Nanobody designs against bacterial spermidine synthase

The target was a bacterial spermidine synthase: MLLFEEIAFRETAIGELSLRRRRLSAEGEDIWEIKLNDGYLMSSRFVDGEIALADLALPMARGEKLDVVVGGLGLGYTAQAALRDPRVGALTVVELIPEVIEWHREHLLPLGEKVAGDPRCELVQGDFFELARSPAGFFFDQPERLHDAILIDIDHSTTHFIDPASVDFYSVEALRAVSRRLAPAGIFALWSTDAEDPVFLEAMRECFTEVRVERVDFDTPYRDKPAFNLIYLGRKA

The starting nanobody, numbered sequentially along its chain, was: QVQLQESGGGLVQAGGSLRLSCAVSGIPVSRYIMYWYRQAPGKQRELVAIIFRRGNIYYADSAKGRFTISRDNTKNTVYLQMDNLKPEDTAVYYCNAANPDGQYWGQGTQVTVSS

All structures and effects on binding were computed, not measured.

The first design was R31Y+N56Y. R31 in CDR1 had no stable partner, while N56 in CDR2 lay against target V216 and D217 and hydrogen-bonded to the latter's backbone. The pair was predicted to diminish binding sharply, and no reliable complex emerged. Tyrosine may have been too bulky at position 56, though neither swap was tested alone.

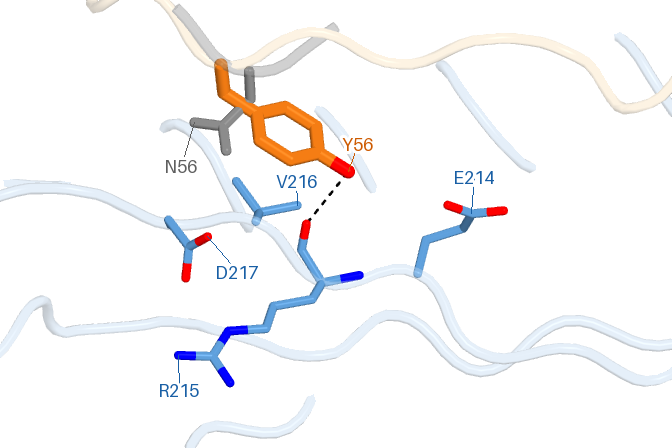
N56Y beside target E214, R215, V216 and D217, with the old side chain gray, the new one orange and target residues blue. These views use one predicted model apiece and draw its polar contacts as dashes; a bond that most other predictions lack is treated as absent in the text.

Y58Q+G102S also began from the starting sequence. Y58 in CDR2 had touched target L56 and hydrogen-bonded to target R212, and G102 in CDR3 had grazed target K114. The swaps were predicted to boost binding, and this became the working design. Q58 rested on target L56 and P59 and hydrogen-bonded to the L56 backbone, whereas S102 found no lasting partner. That suggested position 58 mattered more, although contacts elsewhere also changed.

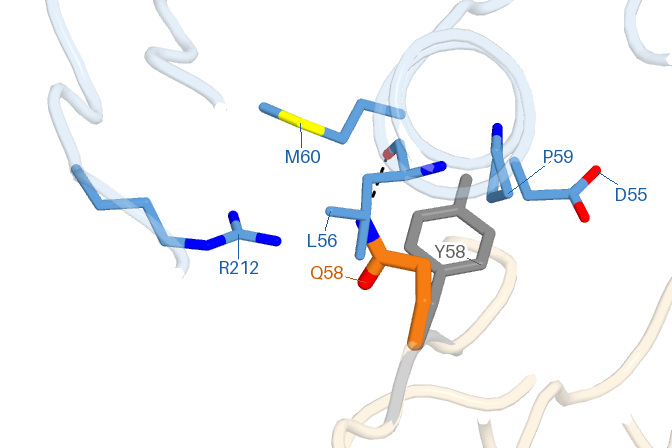
Y58Q near target L56, P59 and R212, with the old binder laid onto the new pose.

In Y59S+Q103E, the CDR2 tyrosine had only brushed target P59, and the CDR3 glutamine had hydrogen-bonded to target R84. Predicted binding was greatly diminished. S59 still brushed the proline and E103 formed a salt bridge with the arginine, so the contacts did not explain the loss.

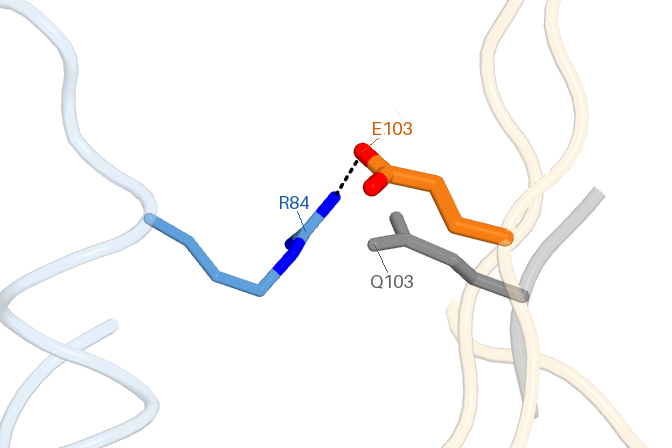
Q103E beside target R84.

Y35D+Y59T paired another swap at that lightly engaged position 59 with one in CDR1, where Y35 had leaned on and hydrogen-bonded to target D55 and R84. This was predicted to diminish binding severely. The nanobody adopted a different pose, with D35 against target P135 and T59 just reaching target F140. A short, acidic side chain probably could not replace a tyrosine spanning both an acid and a base.

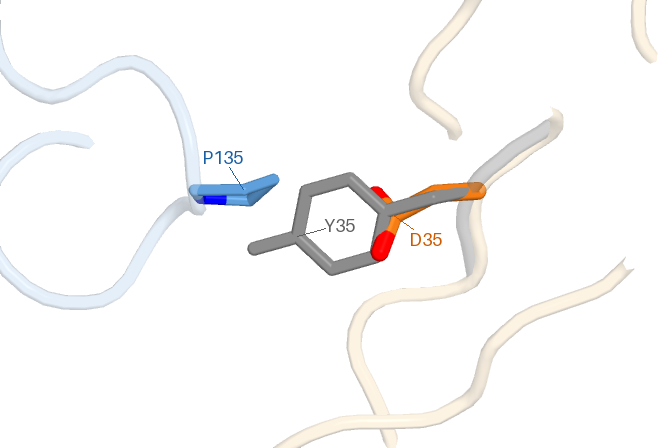
Y35D with target P135, the old binder laid onto the new pose.

Next came F52Y+R53I in CDR2. F52 had covered A52, D55 and L56 on a target helix, and R53 had formed a salt bridge with target D48. Modelled binding diminished steeply, and the nanobody could not be placed with confidence. Losing the charge pair, pushing a hydroxyl onto a largely nonpolar patch, or both could have been responsible.

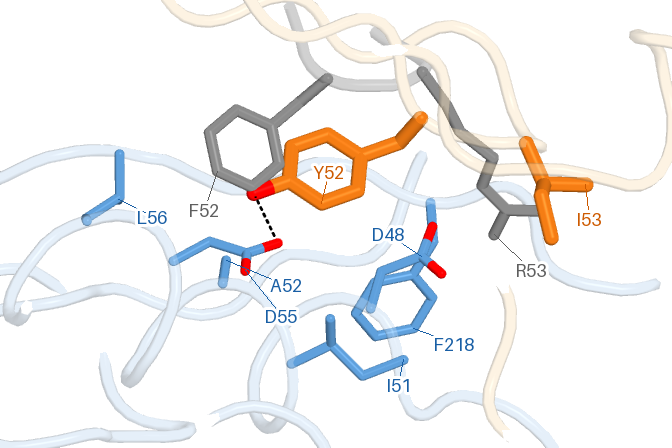
F52Y+R53I among target D48, I51, A52, D55 and L56.

R54Q+Q58F also changed CDR2. R54 had touched target D217 and paired with the charge of target D219, while Q58 had sat on target L56 and P59 with its backbone hydrogen bond. The combination was predicted to boost binding greatly and became the working design. In a shifted pose, Q54 lay against target F218 and hydrogen-bonded to the target D219 backbone, and F58 covered target L56 and E214. Binder I33, F52 and N56 regained contact with target I51, D48 and V216, respectively. The ring plausibly suited the leucine and the whole loop may have seated better, but neither swap could be credited alone.

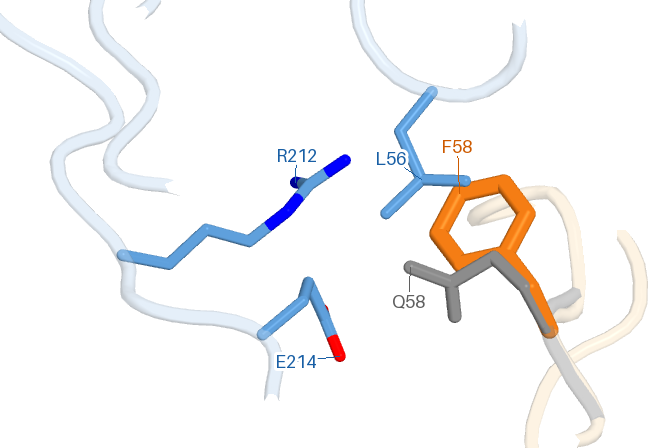
Q58F near target L56, R212 and E214, with the old binder laid onto the new pose.

Q54Y+F58H revisited both positions, replacing the glutamine at target F218 and D219 and the ring at target L56 and E214. It was predicted to diminish binding markedly. Y54 reached the same two residues without the backbone hydrogen bond, and H58 kept only the leucine. The missing bond may have mattered, even though binder N56 gained hydrogen bonds nearby.

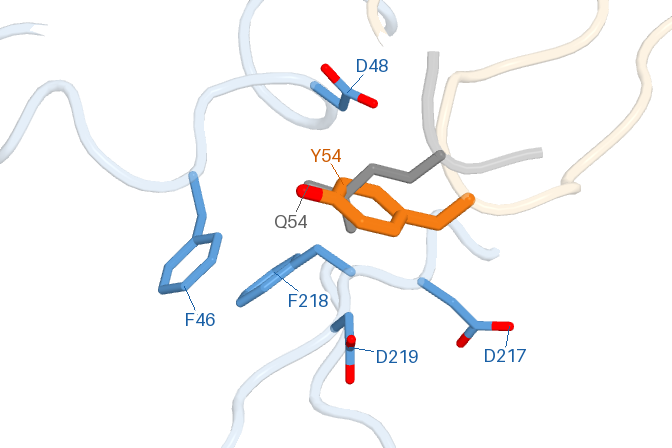
Q54Y among target F46, D48, D217, F218 and D219.

F58V+D101K shrank the side chain on target L56 and E214 and reversed the charge of a CDR3 residue whose backbone had hydrogen-bonded to target K114. Computed binding was much diminished, with no dependable pose. Valine may have lacked reach, and the new lysine may have been repelled by the target's.

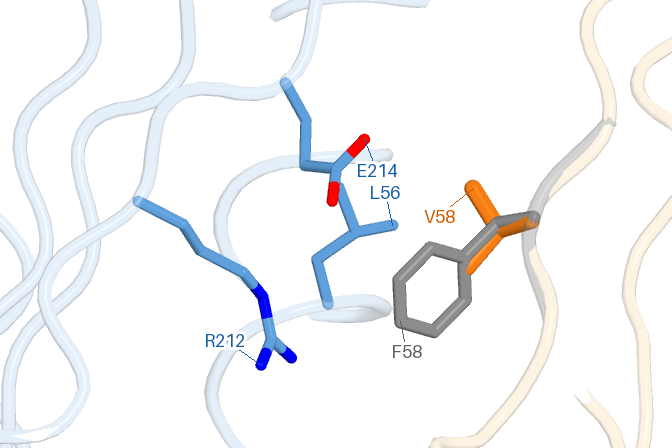
F58V near target L56, R212 and E214, with the variant laid onto the earlier pose.

F58D+D101E altered the same two residues, the ring against target L56 and E214 and the backbone partner of target K114. The prediction was for strongly diminished binding. The nanobody docked differently, with D58 touching target M1 and forming a salt bridge to target R22, and E101 had no consistent contact. An acid was probably a poor match for the leucine and glutamate at the original site.

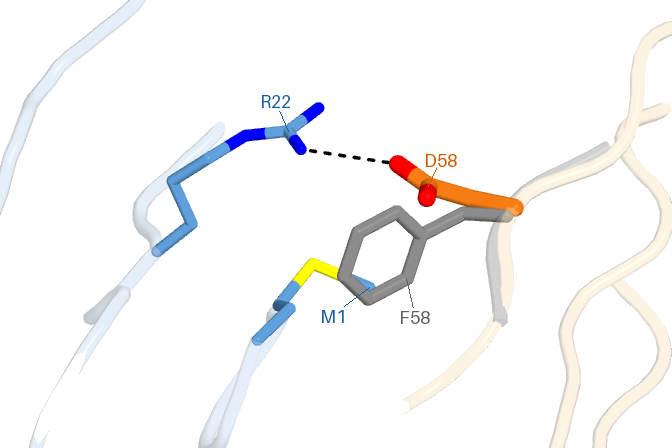
F58D with target M1 and R22, the old binder laid onto the new pose.

Before F52T+N99R, F52 had rested on target D48, I51 and A52, and N99 in CDR3 had skimmed target R84. These swaps were predicted to diminish binding. T52 scarcely reached target D48, while R99 made a salt bridge with target E29 and other binder residues engaged target R84. Those additions apparently did not make up for the ring's coverage of the helix.

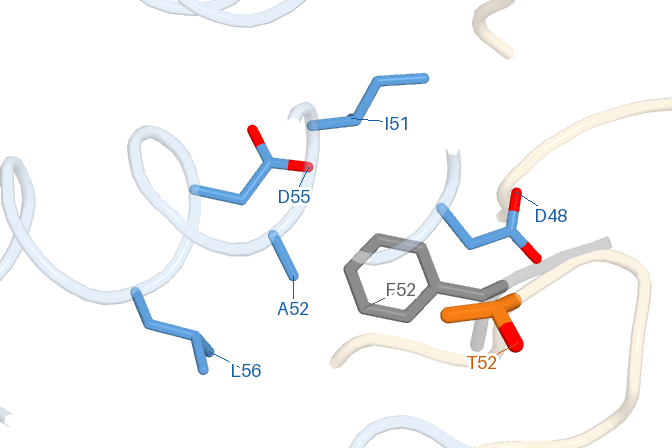
F52T beside target D48, I51, A52, D55 and L56.

F58H+P100E exchanged the ring on target L56 and E214 along with a CDR3 proline that had nestled against target Y77 and L111, its backbone hydrogen-bonded to target Q80. Predicted binding was essentially unchanged, and the working design was kept. H58 held the leucine, E100 retained the tyrosine contact and the backbone bond, and binder R53 engaged target D48 more closely. Histidine thus seemed tolerable, pointing to Q54Y as the likelier cause of the earlier loss, unless P100E was compensating here.

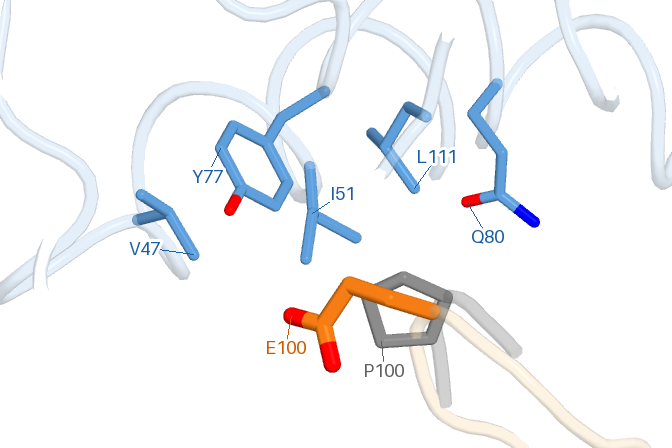
P100E among target V47, I51, Y77, Q80 and L111.

I50Y+F52H changed two CDR2 residues facing the target helix. I50 had made glancing contact with target D55 and L56, and F52 had covered target D48, I51 and A52. Binding was predicted to diminish drastically, and no credible complex was obtained. Tyrosine might have crowded the helix, while the more polar histidine might have suited its nonpolar face less well.

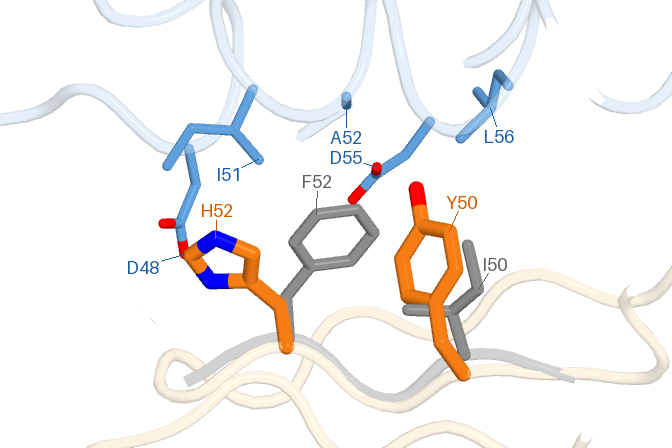
I50Y+F52H near target D48, I51, A52, D55 and L56, with the variant laid onto the earlier pose.

R53Q+P100I replaced the arginine paired with target D48 and the proline against target Y77 and L111. Together they heavily diminished predicted binding. Q53 only grazed the aspartate, and I100 added contact with target P110 but lacked the backbone bond to target Q80. Extra nonpolar contact seemingly could not offset the lost polar interactions.

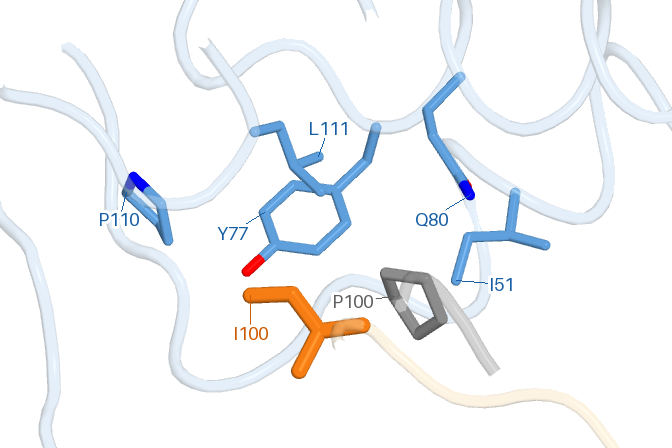
P100I among target I51, Y77, Q80, P110 and L111.

In Y35Q+I50H, the tyrosine had hydrogen-bonded to target D55 and R84, and the isoleucine had sat loosely by target D55 and L56. This design was predicted to diminish binding by a wide margin. Q35 hardly reached either partner, and although H50 lay against target D55 and bonded to its backbone, framework D61 lost a salt bridge with target R212. Glutamine probably lacked the tyrosine's reach, though the histidine may also have disturbed the fit.

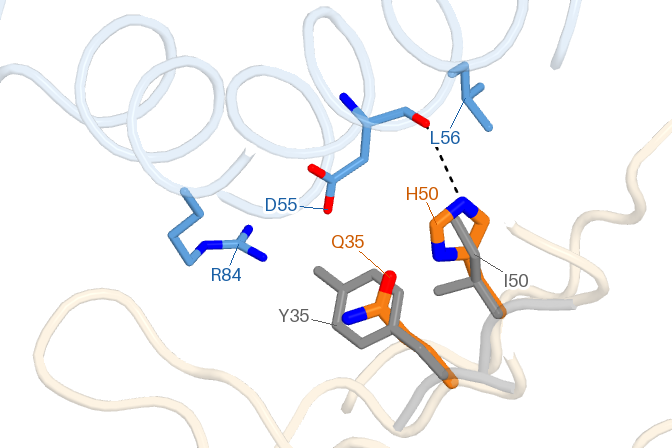
Y35Q+I50H beside target D55, L56 and R84.

R53N+F58S put small polar residues in place of the arginine at target D48 and the ring at target L56 and E214. Expected binding was sharply diminished, and the pose was uncertain. The likely cost was giving up a salt bridge and nonpolar packing at once.

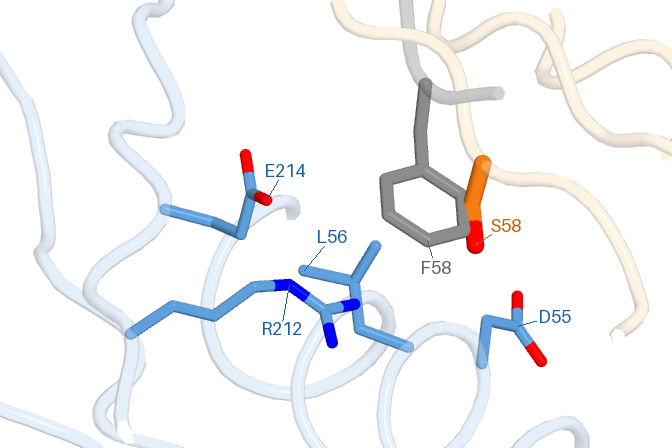
F58S near target D55, L56, R212 and E214.

R53K+Q54R kept a positive charge where R53 had met target D48 and restored arginine where Q54 had met target F218 and D219. The pair was predicted to diminish binding. K53 formed its salt bridge with target E29 instead, and R54 lay against target F46. Positive charge alone appeared insufficient to hold this loop to its former partners.

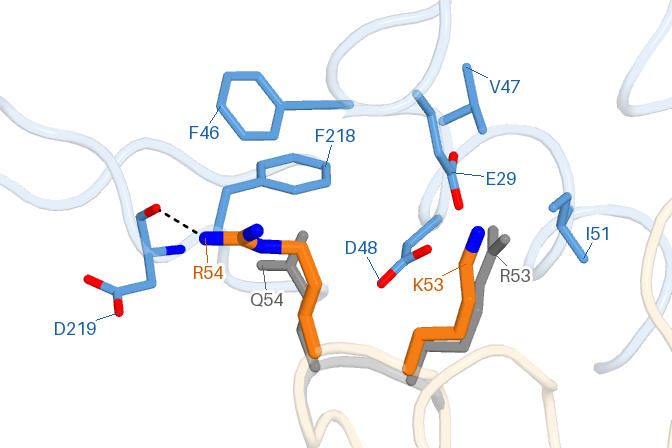
R53K+Q54R among target E29, F46, D48, F218 and D219.

The best design overall carried R54Q+Y58F+G102S and was predicted to boost binding greatly over the start, in a confidently modelled complex: QVQLQESGGGLVQAGGSLRLSCAVSGIPVSRYIMYWYRQAPGKQRELVAIIFRQGNIFYADSAKGRFTISRDNTKNTVYLQMDNLKPEDTAVYYCNAANPDSQYWGQGTQVTVSS

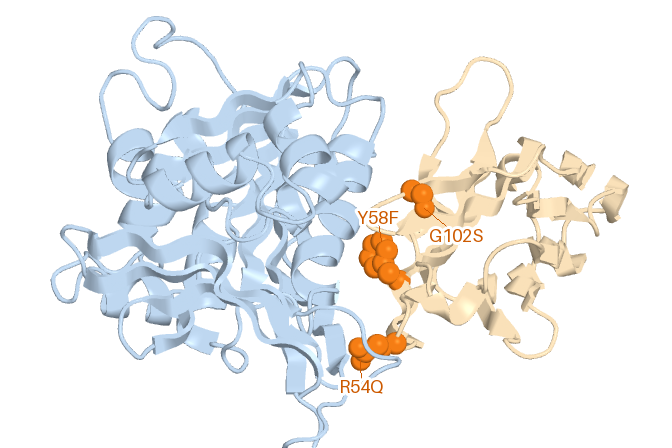
The whole final complex, with the target pale blue, the binder pale orange and the side chains changed by R54Q+Y58F+G102S as orange spheres.

The predictions favored a binder that covered the target helix from D48 to P59 and gripped the surfaces on either side. Along the helix, that meant tyrosine at binder position 35 to span target D55 and R84, phenylalanine at 52 over target I51 and A52, and arginine at 53 for target D48, supported by the binder's nonpolar I33 and L47. Toward the neighboring strand, they favored amides at 54 and 56 for hydrogen bonds to the target backbone at D219 and D217, and a flat ring at 58 against target L56, with phenylalanine retained and histidine tolerated in one pairing. In CDR3, proline or glutamate at 100 preserved the backbone bond to target Q80, and D101 bonded through its backbone to target K114, while S102 had no evident role.

Because every swap came paired with another, these preferences remained inferences. The predictions disfavored designs with shorter side chains at 35 or 52, small residues at 58, tyrosine at 50, 54 or 56, or any tested replacement of binder R53, and new salt bridges elsewhere did not rescue designs that gave up these central contacts.